Side-chain replacements in a minibinder against alboaggregin-B subunit beta

The target is the beta subunit of alboaggregin-B, a snaclec (C-type lectin-like venom protein) from Trimeresurus albolabris. Its site spans helices, strands and loops and is rich in tryptophan, with aliphatic and polar residues in between.

Target sequence: DCPSDWSSYDLYCYKVFQQRMNWEDAEQFCRQQHTGSHLLSFHSSEEVDFVVSKTLPILKADFVWIGLTDVWSACRLQWSDGTELKYNAWTAESECIASKTTDNQWWTRSCSRTYPFVCKLEV

Starting binder sequence: GLSEYTIDELIIMLVLYHQRIKYLLKKNNEAEDTGDLDPADQAELVELAIMFQEYYAAYKAKQ

The predicted pose of the binder on its target:
Amino acid sequence: DCPSDWSSYDLYCYKVFQQRMNWEDAEQFCRQQHTGSHLLSFHSSEEVDFVVSKTLPILKADFVWIGLTDVWSACRLQWSDGTELKYNAWTAESECIASKTTDNQWWTRSCSRTYPFVCKLEV
Amino acid sequence: GLSEYTIDELIIMLVLYHQRIKYLLKKNNEAEDTGDLDPADQAELVELAIMFQEYYAAYKAKQ
Repeated sequence: DCPSDWSSYDLYCYKVFQQRMNWEDAEQFCRQQHTGSHLLSFHSSEEVDFVVSKTLPILKADFVWIGLTDVWSACRLQWSDGTELKYNAWTAESECIASKTTDNQWWTRSCSRTYPFVCKLEV
Repeated sequence: GLSEYTIDELIIMLVLYHQRIKYLLKKNNEAEDTGDLDPADQAELVELAIMFQEYYAAYKAKQ
């Protein structure tokens, strides 16, 4: 059961917010809507198709924030022998990922830019 | 399945997926300036993002 005015797909609920926010504010806004809600992330190509074809065409902006950057930004990996992975590129400086609303292409954009966004919630 | 992979194998794949994702994102940004966007790159980005998330979840499950 999705909250009212959220769209349902599989075990997830989605809502488009046309208010423009920078990436961090958009992520925090999603978390404030419901416990466990975050910026849009994808678990299958079918989910991508649903979100793009059903929800994004109503946006009038060129780009929409997605939560792909959140996936690796907190990665702290240790090898099986307990030593830390020495791989410094997990965090790109001031780079967040947005989807272009007209063609689905993903782009890096400065995290300080403001765009509309999609929140996702697992039920 | 992914549960059969060792921690070290999962880490290697996570790094490789991340490197490829960053490369394709940079390529997309540069193609905007030249008009040479490649739709196959977007399809690959989606698959890489899904794989990254699945491998990261498998890594966390072994912690």

The 63-residue binder meets the site with two helices and their connecting loop. Helix 1 runs from target Trp79 past Tyr87 to Trp107, and helix 2 returns from target Trp106 toward Leu77. All structures and binding effects described here, however plausible, are computed rather than measured. Each mutant is made from, and compared with, the best design so far, called the working design.

The first mutant combines N28R in helix 1 with L37Y in the loop. Binder Asn28 hydrogen-bonds to the backbone of target Trp106, and Leu37 rests on target Trp107. Carrying both replacements, the binder is predicted to bind slightly better and becomes the working design. Arg28 keeps the backbone bond, lies against target Gln105 and Trp107, and hydrogen-bonds to Gln105, while Tyr37 stays on Trp107. Arginine's longer reach may help, although neither replacement is tested alone.

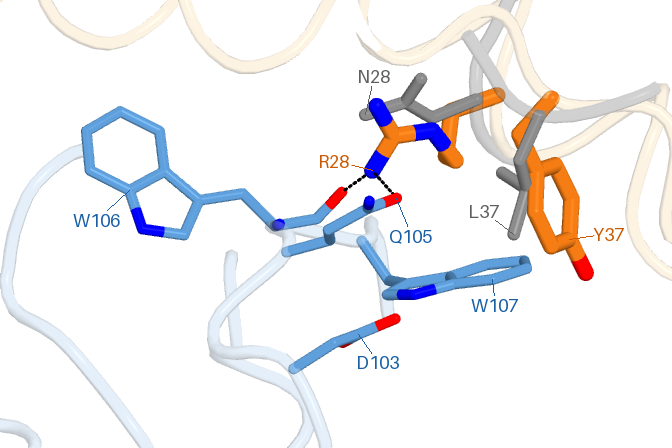
N28R and L37Y, with old side chains in gray, new ones in orange, and target Asp103, Gln105, Trp106 and Trp107 in blue. Each close-up shows one of several predicted models, with close polar atoms joined by dashes; the discussion ignores those that don't recur across predictions.

The next mutant carries I7K, Q19R, V46I and Y56R. Binder Ile7 grazes target Gln78 to Ser80, while Gln19 touches target Tyr87, Val46 target Trp106, and Tyr56 target Cys75 and Leu77. This variant shows about the same predicted binding and is not kept. Lys7 bonds to the backbone of target Gln78, and Ile46 adds target Ser45 and Val48, but Arg56 loses the tyrosine's packing. Gains and losses may cancel.

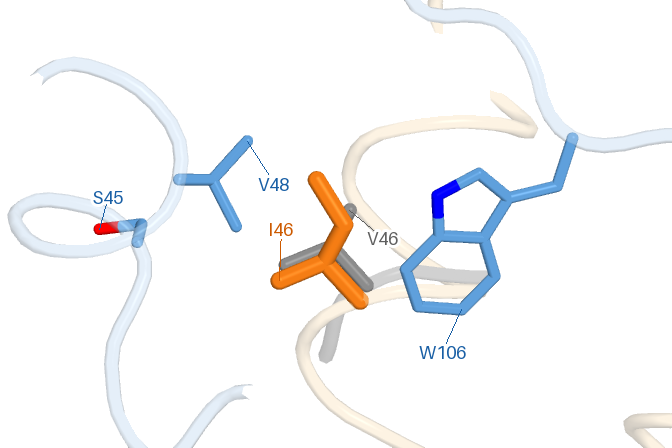
V46I beside target Ser45, Val48 and Trp106.

I7K, Q19R and V46I are then joined by D38S, which replaces a loop aspartate with no steady target contact. Predicted affinity goes down, and the mutant is set aside. Ser38 also finds no partner, and binder Glu32 and Tyr37 leave target Trp107, with Glu32 losing its salt bridge to target Arg109. A shifted binder loop may be responsible.

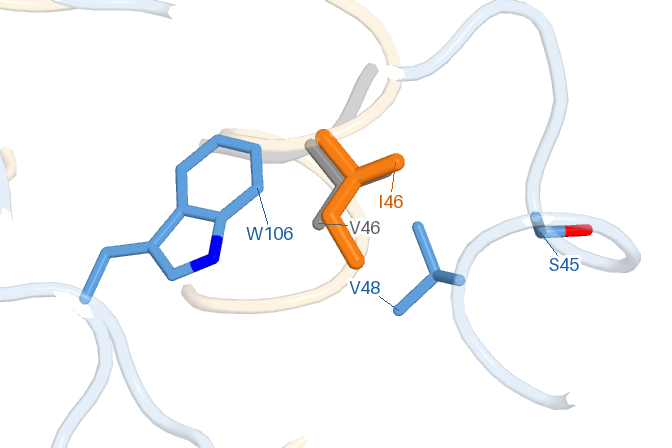
V46I with target Ser45, Val48 and Trp106.

Another mutant combines R28N, D36G, Y37H and E47K. Binder Arg28 contacts target Gln105 to Trp107 and Tyr37 contacts Trp107, whereas Asp36 and Glu47 have no steady partner. The modelled complex is about as tight as that of the working design, which is retained. Asn28 keeps only the backbone bond to target Trp106, but His37 takes over the hydrogen bond to Gln105, possibly compensating.

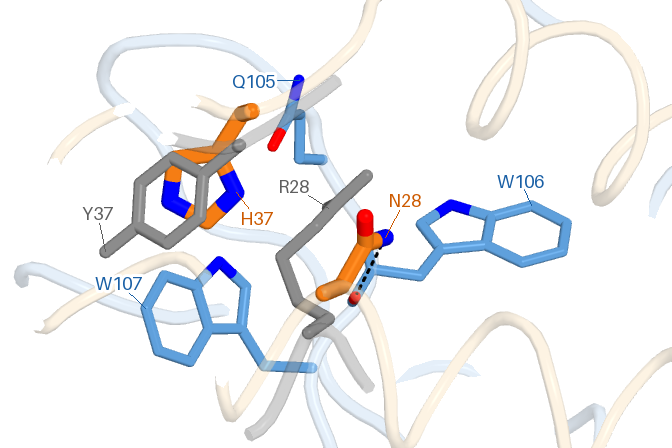
R28N and Y37H near target Gln105, Trp106 and Trp107.

I11M, I12M, N29H and A49W alter both helices. Binder Ile11 touches target Leu77, Trp79 and Leu85, and Ile12 shares Trp79. Asn29 bonds to target Thr108, and Ala49 sits against target Leu68 and Trp106. With these replacements, the binder is predicted to be greatly impaired and is discarded. It cannot be placed reliably on the target. Tryptophan may be too large for the alanine's space, although the other replacements could contribute.

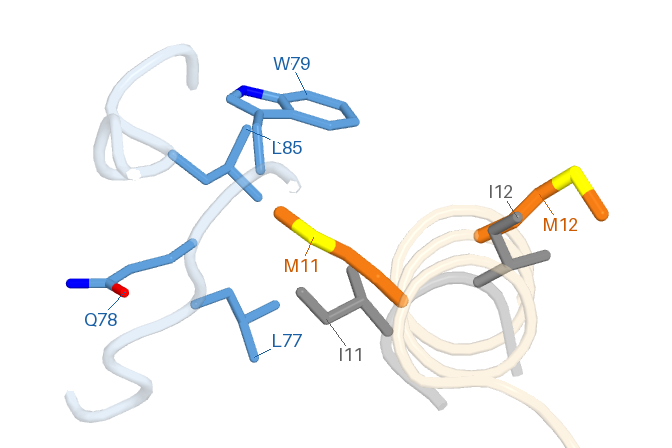
I11M and I12M near target Leu77, Gln78, Trp79 and Leu85.

V15I and H18F lie in helix 1. Val15 touches target Leu85, Tyr87 and Trp90, and His18 nestles among target Trp72, Tyr87, Ala89 and Trp90, hydrogen-bonding to Trp72 and Tyr87. The variant shows reduced predicted binding and is not kept. Phe18 loses those bonds and its contact with Tyr87, and Ile15 no longer reaches Trp90. Either change could loosen the fit among these rings.

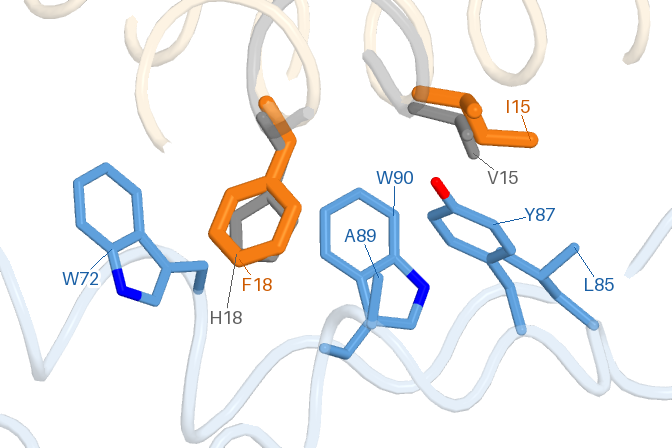
H18F and V15I among target Trp72, Leu85, Tyr87, Ala89 and Trp90.

Q19R, R28N, Y37H and V46T revisit binder residues that touch target Tyr87 and the strand from Gln105 to Trp107. Predicted affinity probably goes down, so the working design stands. Asn28 gives up packing on that strand, and Thr46 touches target Val48 instead of Trp106. A polar threonine may suit this hydrophobic spot less well than valine.

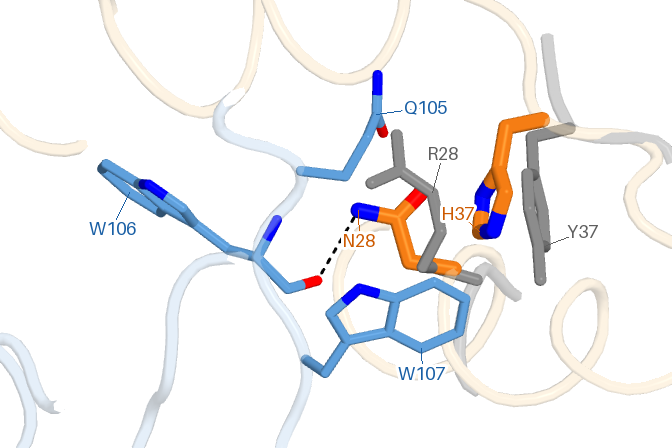
R28N and Y37H beside target Gln105, Trp106 and Trp107.

I7K and Q19R are next tested as a pair, replacing the isoleucine that skims target Gln78 to Ser80 and the glutamine on target Tyr87. The complex is predicted to hold about as tightly as before, and the pair is not adopted. Lys7 bonds to the backbone of target Gln78 and touches Trp79, while Arg19 stays on Tyr87. The added contacts appear to bring little net benefit.

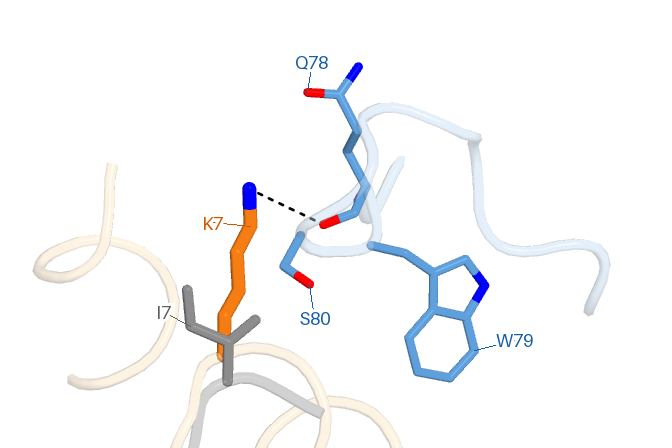
I7K beside target Gln78, Trp79 and Ser80.

H18F, R28Q, Y37G and V46I replace the histidine bonded to target Trp72 and Tyr87, along with residues facing target Gln105 to Trp107. Carrying these, the binder is essentially unchanged in predicted binding, and the working design stays. Gly37 has no steady contact, Ile46 adds target Val48, and Phe18 this time retains packing against Tyr87. The histidine's hydrogen bonds thus seem dispensable in this combination.

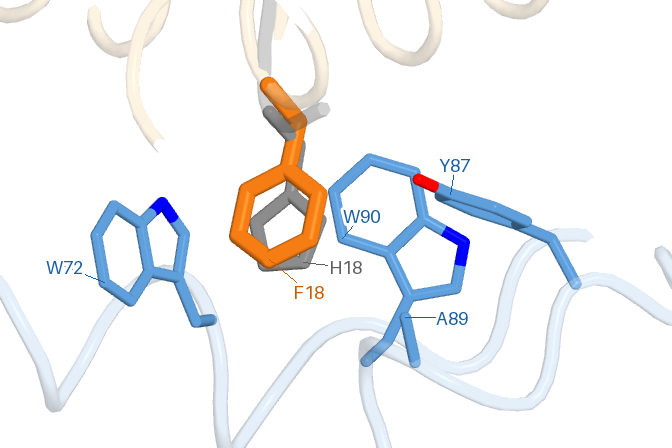
H18F among target Trp72, Tyr87, Ala89 and Trp90.

Q42Y and L45E change helix 2 residues that both lie against target Trp106, with Gln42 also bonding to the backbone of target Asn104 and Trp106. The variant shows greatly reduced predicted binding and is dropped. No dependable arrangement of the complex emerges. Tyrosine probably cannot reproduce the amide's bonds, and glutamate would put a charge against a hydrophobic ring.

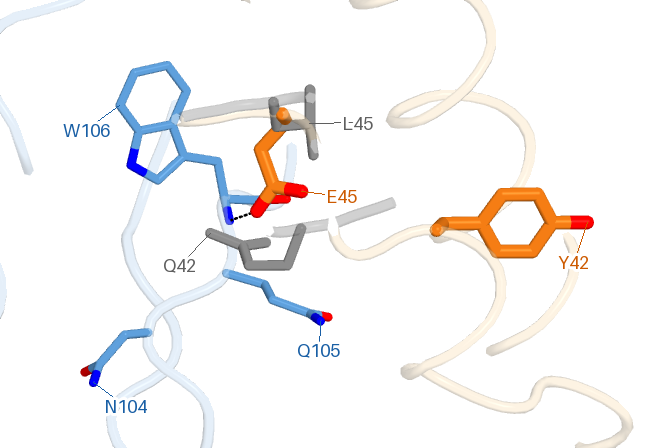
L45E and Q42Y near target Asn104, Gln105 and Trp106.

Q19R, V46I and Y56R now come with E54Q. Binder Gln19 touches target Tyr87, Val46 target Trp106, and Tyr56 target Cys75 and Leu77, while Glu54 has no steady contact. Predicted affinity goes up, and this mutant becomes the working design. Arg56 touches Cys75 and bonds to the backbone of target Val71, and Ile46 adds target Val48. Elsewhere, binder Lys22 forms a salt bridge with target Glu93, and Tyr37 bonds to target Asp103. The same set with I7K instead of E54Q is neutral, so removing the negative charge may help, though Gln54 makes no contact that would explain it.

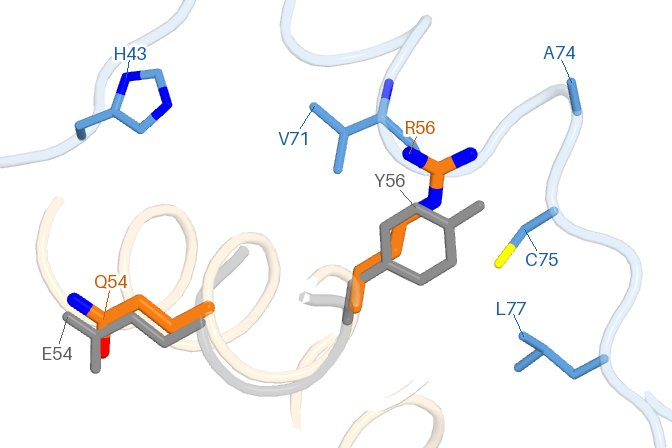
Y56R and E54Q with target His43, Val71, Ala74, Cys75 and Leu77.

The following mutant carries H18R, A49V, Q53E and R56Y. Binder His18 bonds to target Trp72 and Tyr87, Ala49 meets target Leu68 and Trp106, and Gln53 and Arg56 both contact target Val71. The modelled complex is about as tight as that of the working design and is not pursued. Arg18 bonds to target Asn88 and the Trp72 backbone, Val49 and Glu53 keep their predecessors' partners, and Tyr56 regains target Leu77. These positions seem to allow alternative ways of fitting.

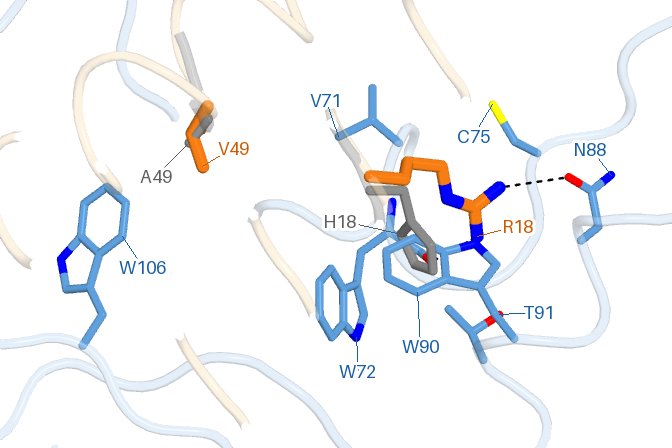
H18R and A49V with target Val71, Trp72, Cys75, Asn88, Trp90, Thr91 and Trp106.

E4D and I7K lie near the binder's amino terminus, where Glu4 has no steady partner and Ile7 only brushes target Gln78 to Ser80. With this pair, predicted binding is about unchanged, and neither replacement is kept here. Asp4 and Lys7 are no more engaged than the residues they replace, which likely explains the result.

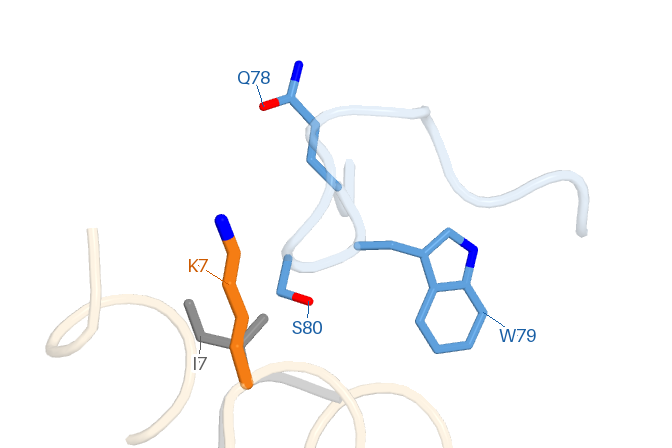
I7K near target Gln78, Trp79 and Ser80.

I7K is then combined with Y17L, D36G and D38S. Apart from the glancing contact of Ile7, none of the old residues steadily touches the target. The variant shows slightly improved predicted binding and becomes the working design. The backbones of Gly36 and Ser38 now hydrogen-bond to target Gln105, and binder Tyr37 leaves target Trp107 and trades its bond to target Asp103 for packing. Lys7 and Leu17 add no contacts, so a resettled loop is a plausible but unproven cause.

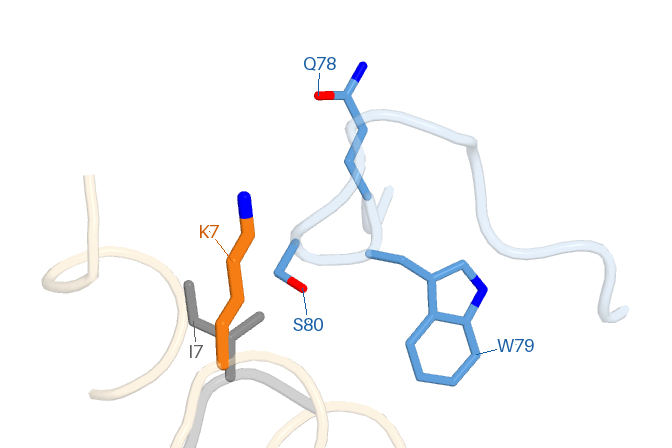
I7K alongside target Gln78, Trp79 and Ser80.

V15K, P39N, I46R and Y59T are introduced together. Binder Val15 touches target Leu85 and Tyr87, Pro39 skims target Gln105, and Ile46 meets target Ser45, Val48 and Trp106. Tyr59 covers target Leu77 and bonds to the Gln78 backbone. Predicted affinity falls sharply, and the mutant is rejected. Its placement is too uncertain to assign contacts, but burying charges at hydrophobic positions 15 and 46 is likely to be costly.

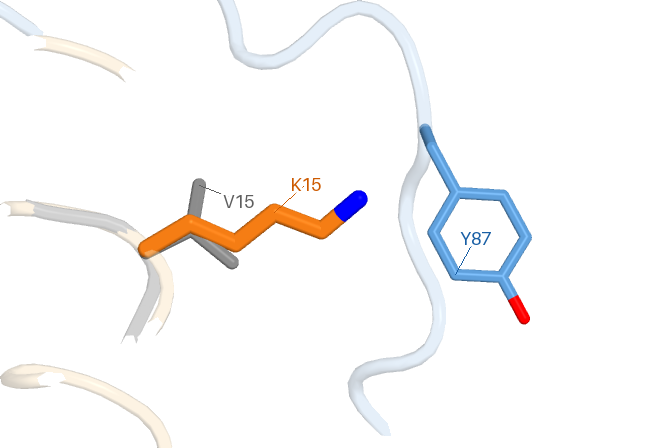
V15K near target Tyr87, with the old binder laid onto the new pose.

K22V and F52D replace the lysine paired with target Glu93 and the phenylalanine set among target Val71, Trp72, Cys75 and Trp90. The complex is predicted to be far less tight, and the working design is retained. No trustworthy binding mode results. A short, charged aspartate is probably a poor substitute for a ring in this nonpolar pocket, and losing the salt bridge may add to the cost.

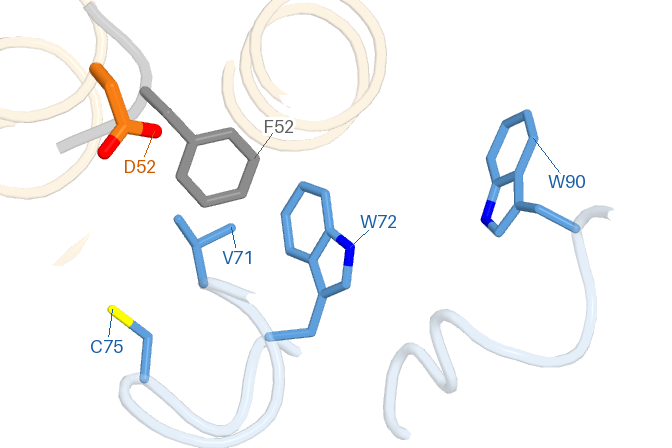
F52D among target Val71, Trp72, Cys75 and Trp90.

K7Q and G35V affect residues in light contact, binder Lys7 with target Gln78 to Ser80 and Gly35 with target Lys100 and Trp107. Carrying them, the binder is severely impaired in predicted binding and is not kept. The complex cannot be modelled with confidence, and the old contacts do not explain the loss. The loop may need a backbone shape that glycine allows and valine resists.

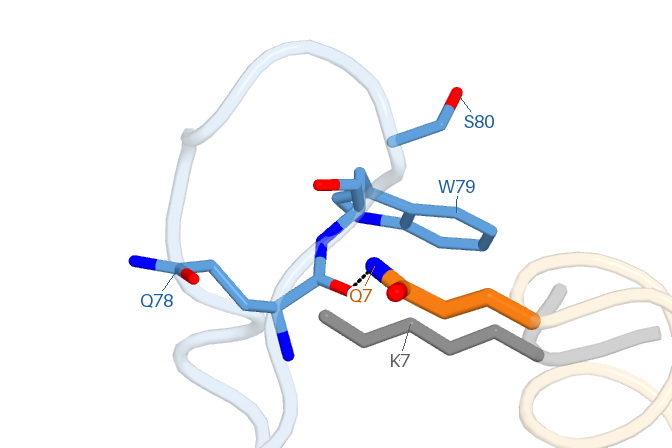
K7Q beside target Gln78, Trp79 and Ser80.

The best design overall carries I7K, Y17L, Q19R, N28R, D36G, L37Y, D38S, V46I, E54Q and Y56R. It is predicted to bind far better than the starting binder, and its interface is modelled with moderate confidence.

Final binder sequence: GLSEYTKDELIIMLVLLHRRIKYLLKKRNEAEDTGGYSPADQAELIELAIMFQQYRAAYKAKQ

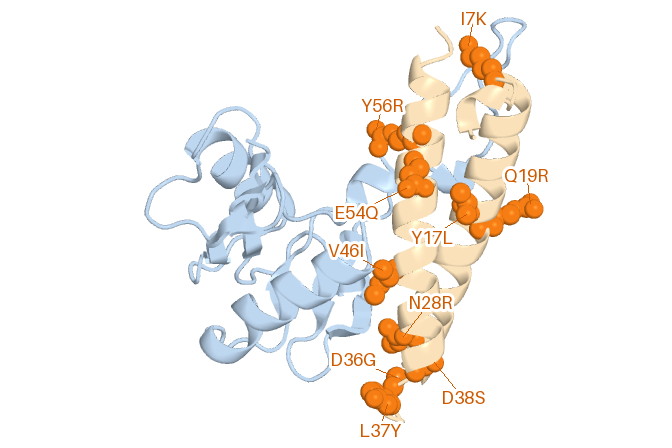
The final complex, with the target in pale blue, the binder in pale orange, and side chains that differ from the start as orange spheres.

For this target, the predictions favor a hydrophobic binder face edged with polar contacts, although every mutant has several replacements and individual roles remain inferences. In helix 1, aliphatic residues at 11, 12, 14 and 15 cover target Leu77, Trp79, Leu85 and Tyr87, Ile21 meets target Trp72, and Leu25 meets target Ile97 and Trp106. Binder His18 suits the aromatic cluster, with phenylalanine or arginine tolerated in some combinations. In helix 2, Gln42, Leu45, Ile46 and a small residue at 49 surround target Trp106, Phe52 lies against target Trp72 and Trp90, and Tyr59 covers target Leu77.

At the edges, the favored design pairs binder Lys22 with target Glu93, bonds Asn29 to target Thr108, and brings Arg28 and the loop backbone against target Gln105. The predictions disfavor combinations that put charge at binder positions 15, 45, 46 or 52, place bulky rings at 42 or 49, or replace Gly35 with a branched side chain.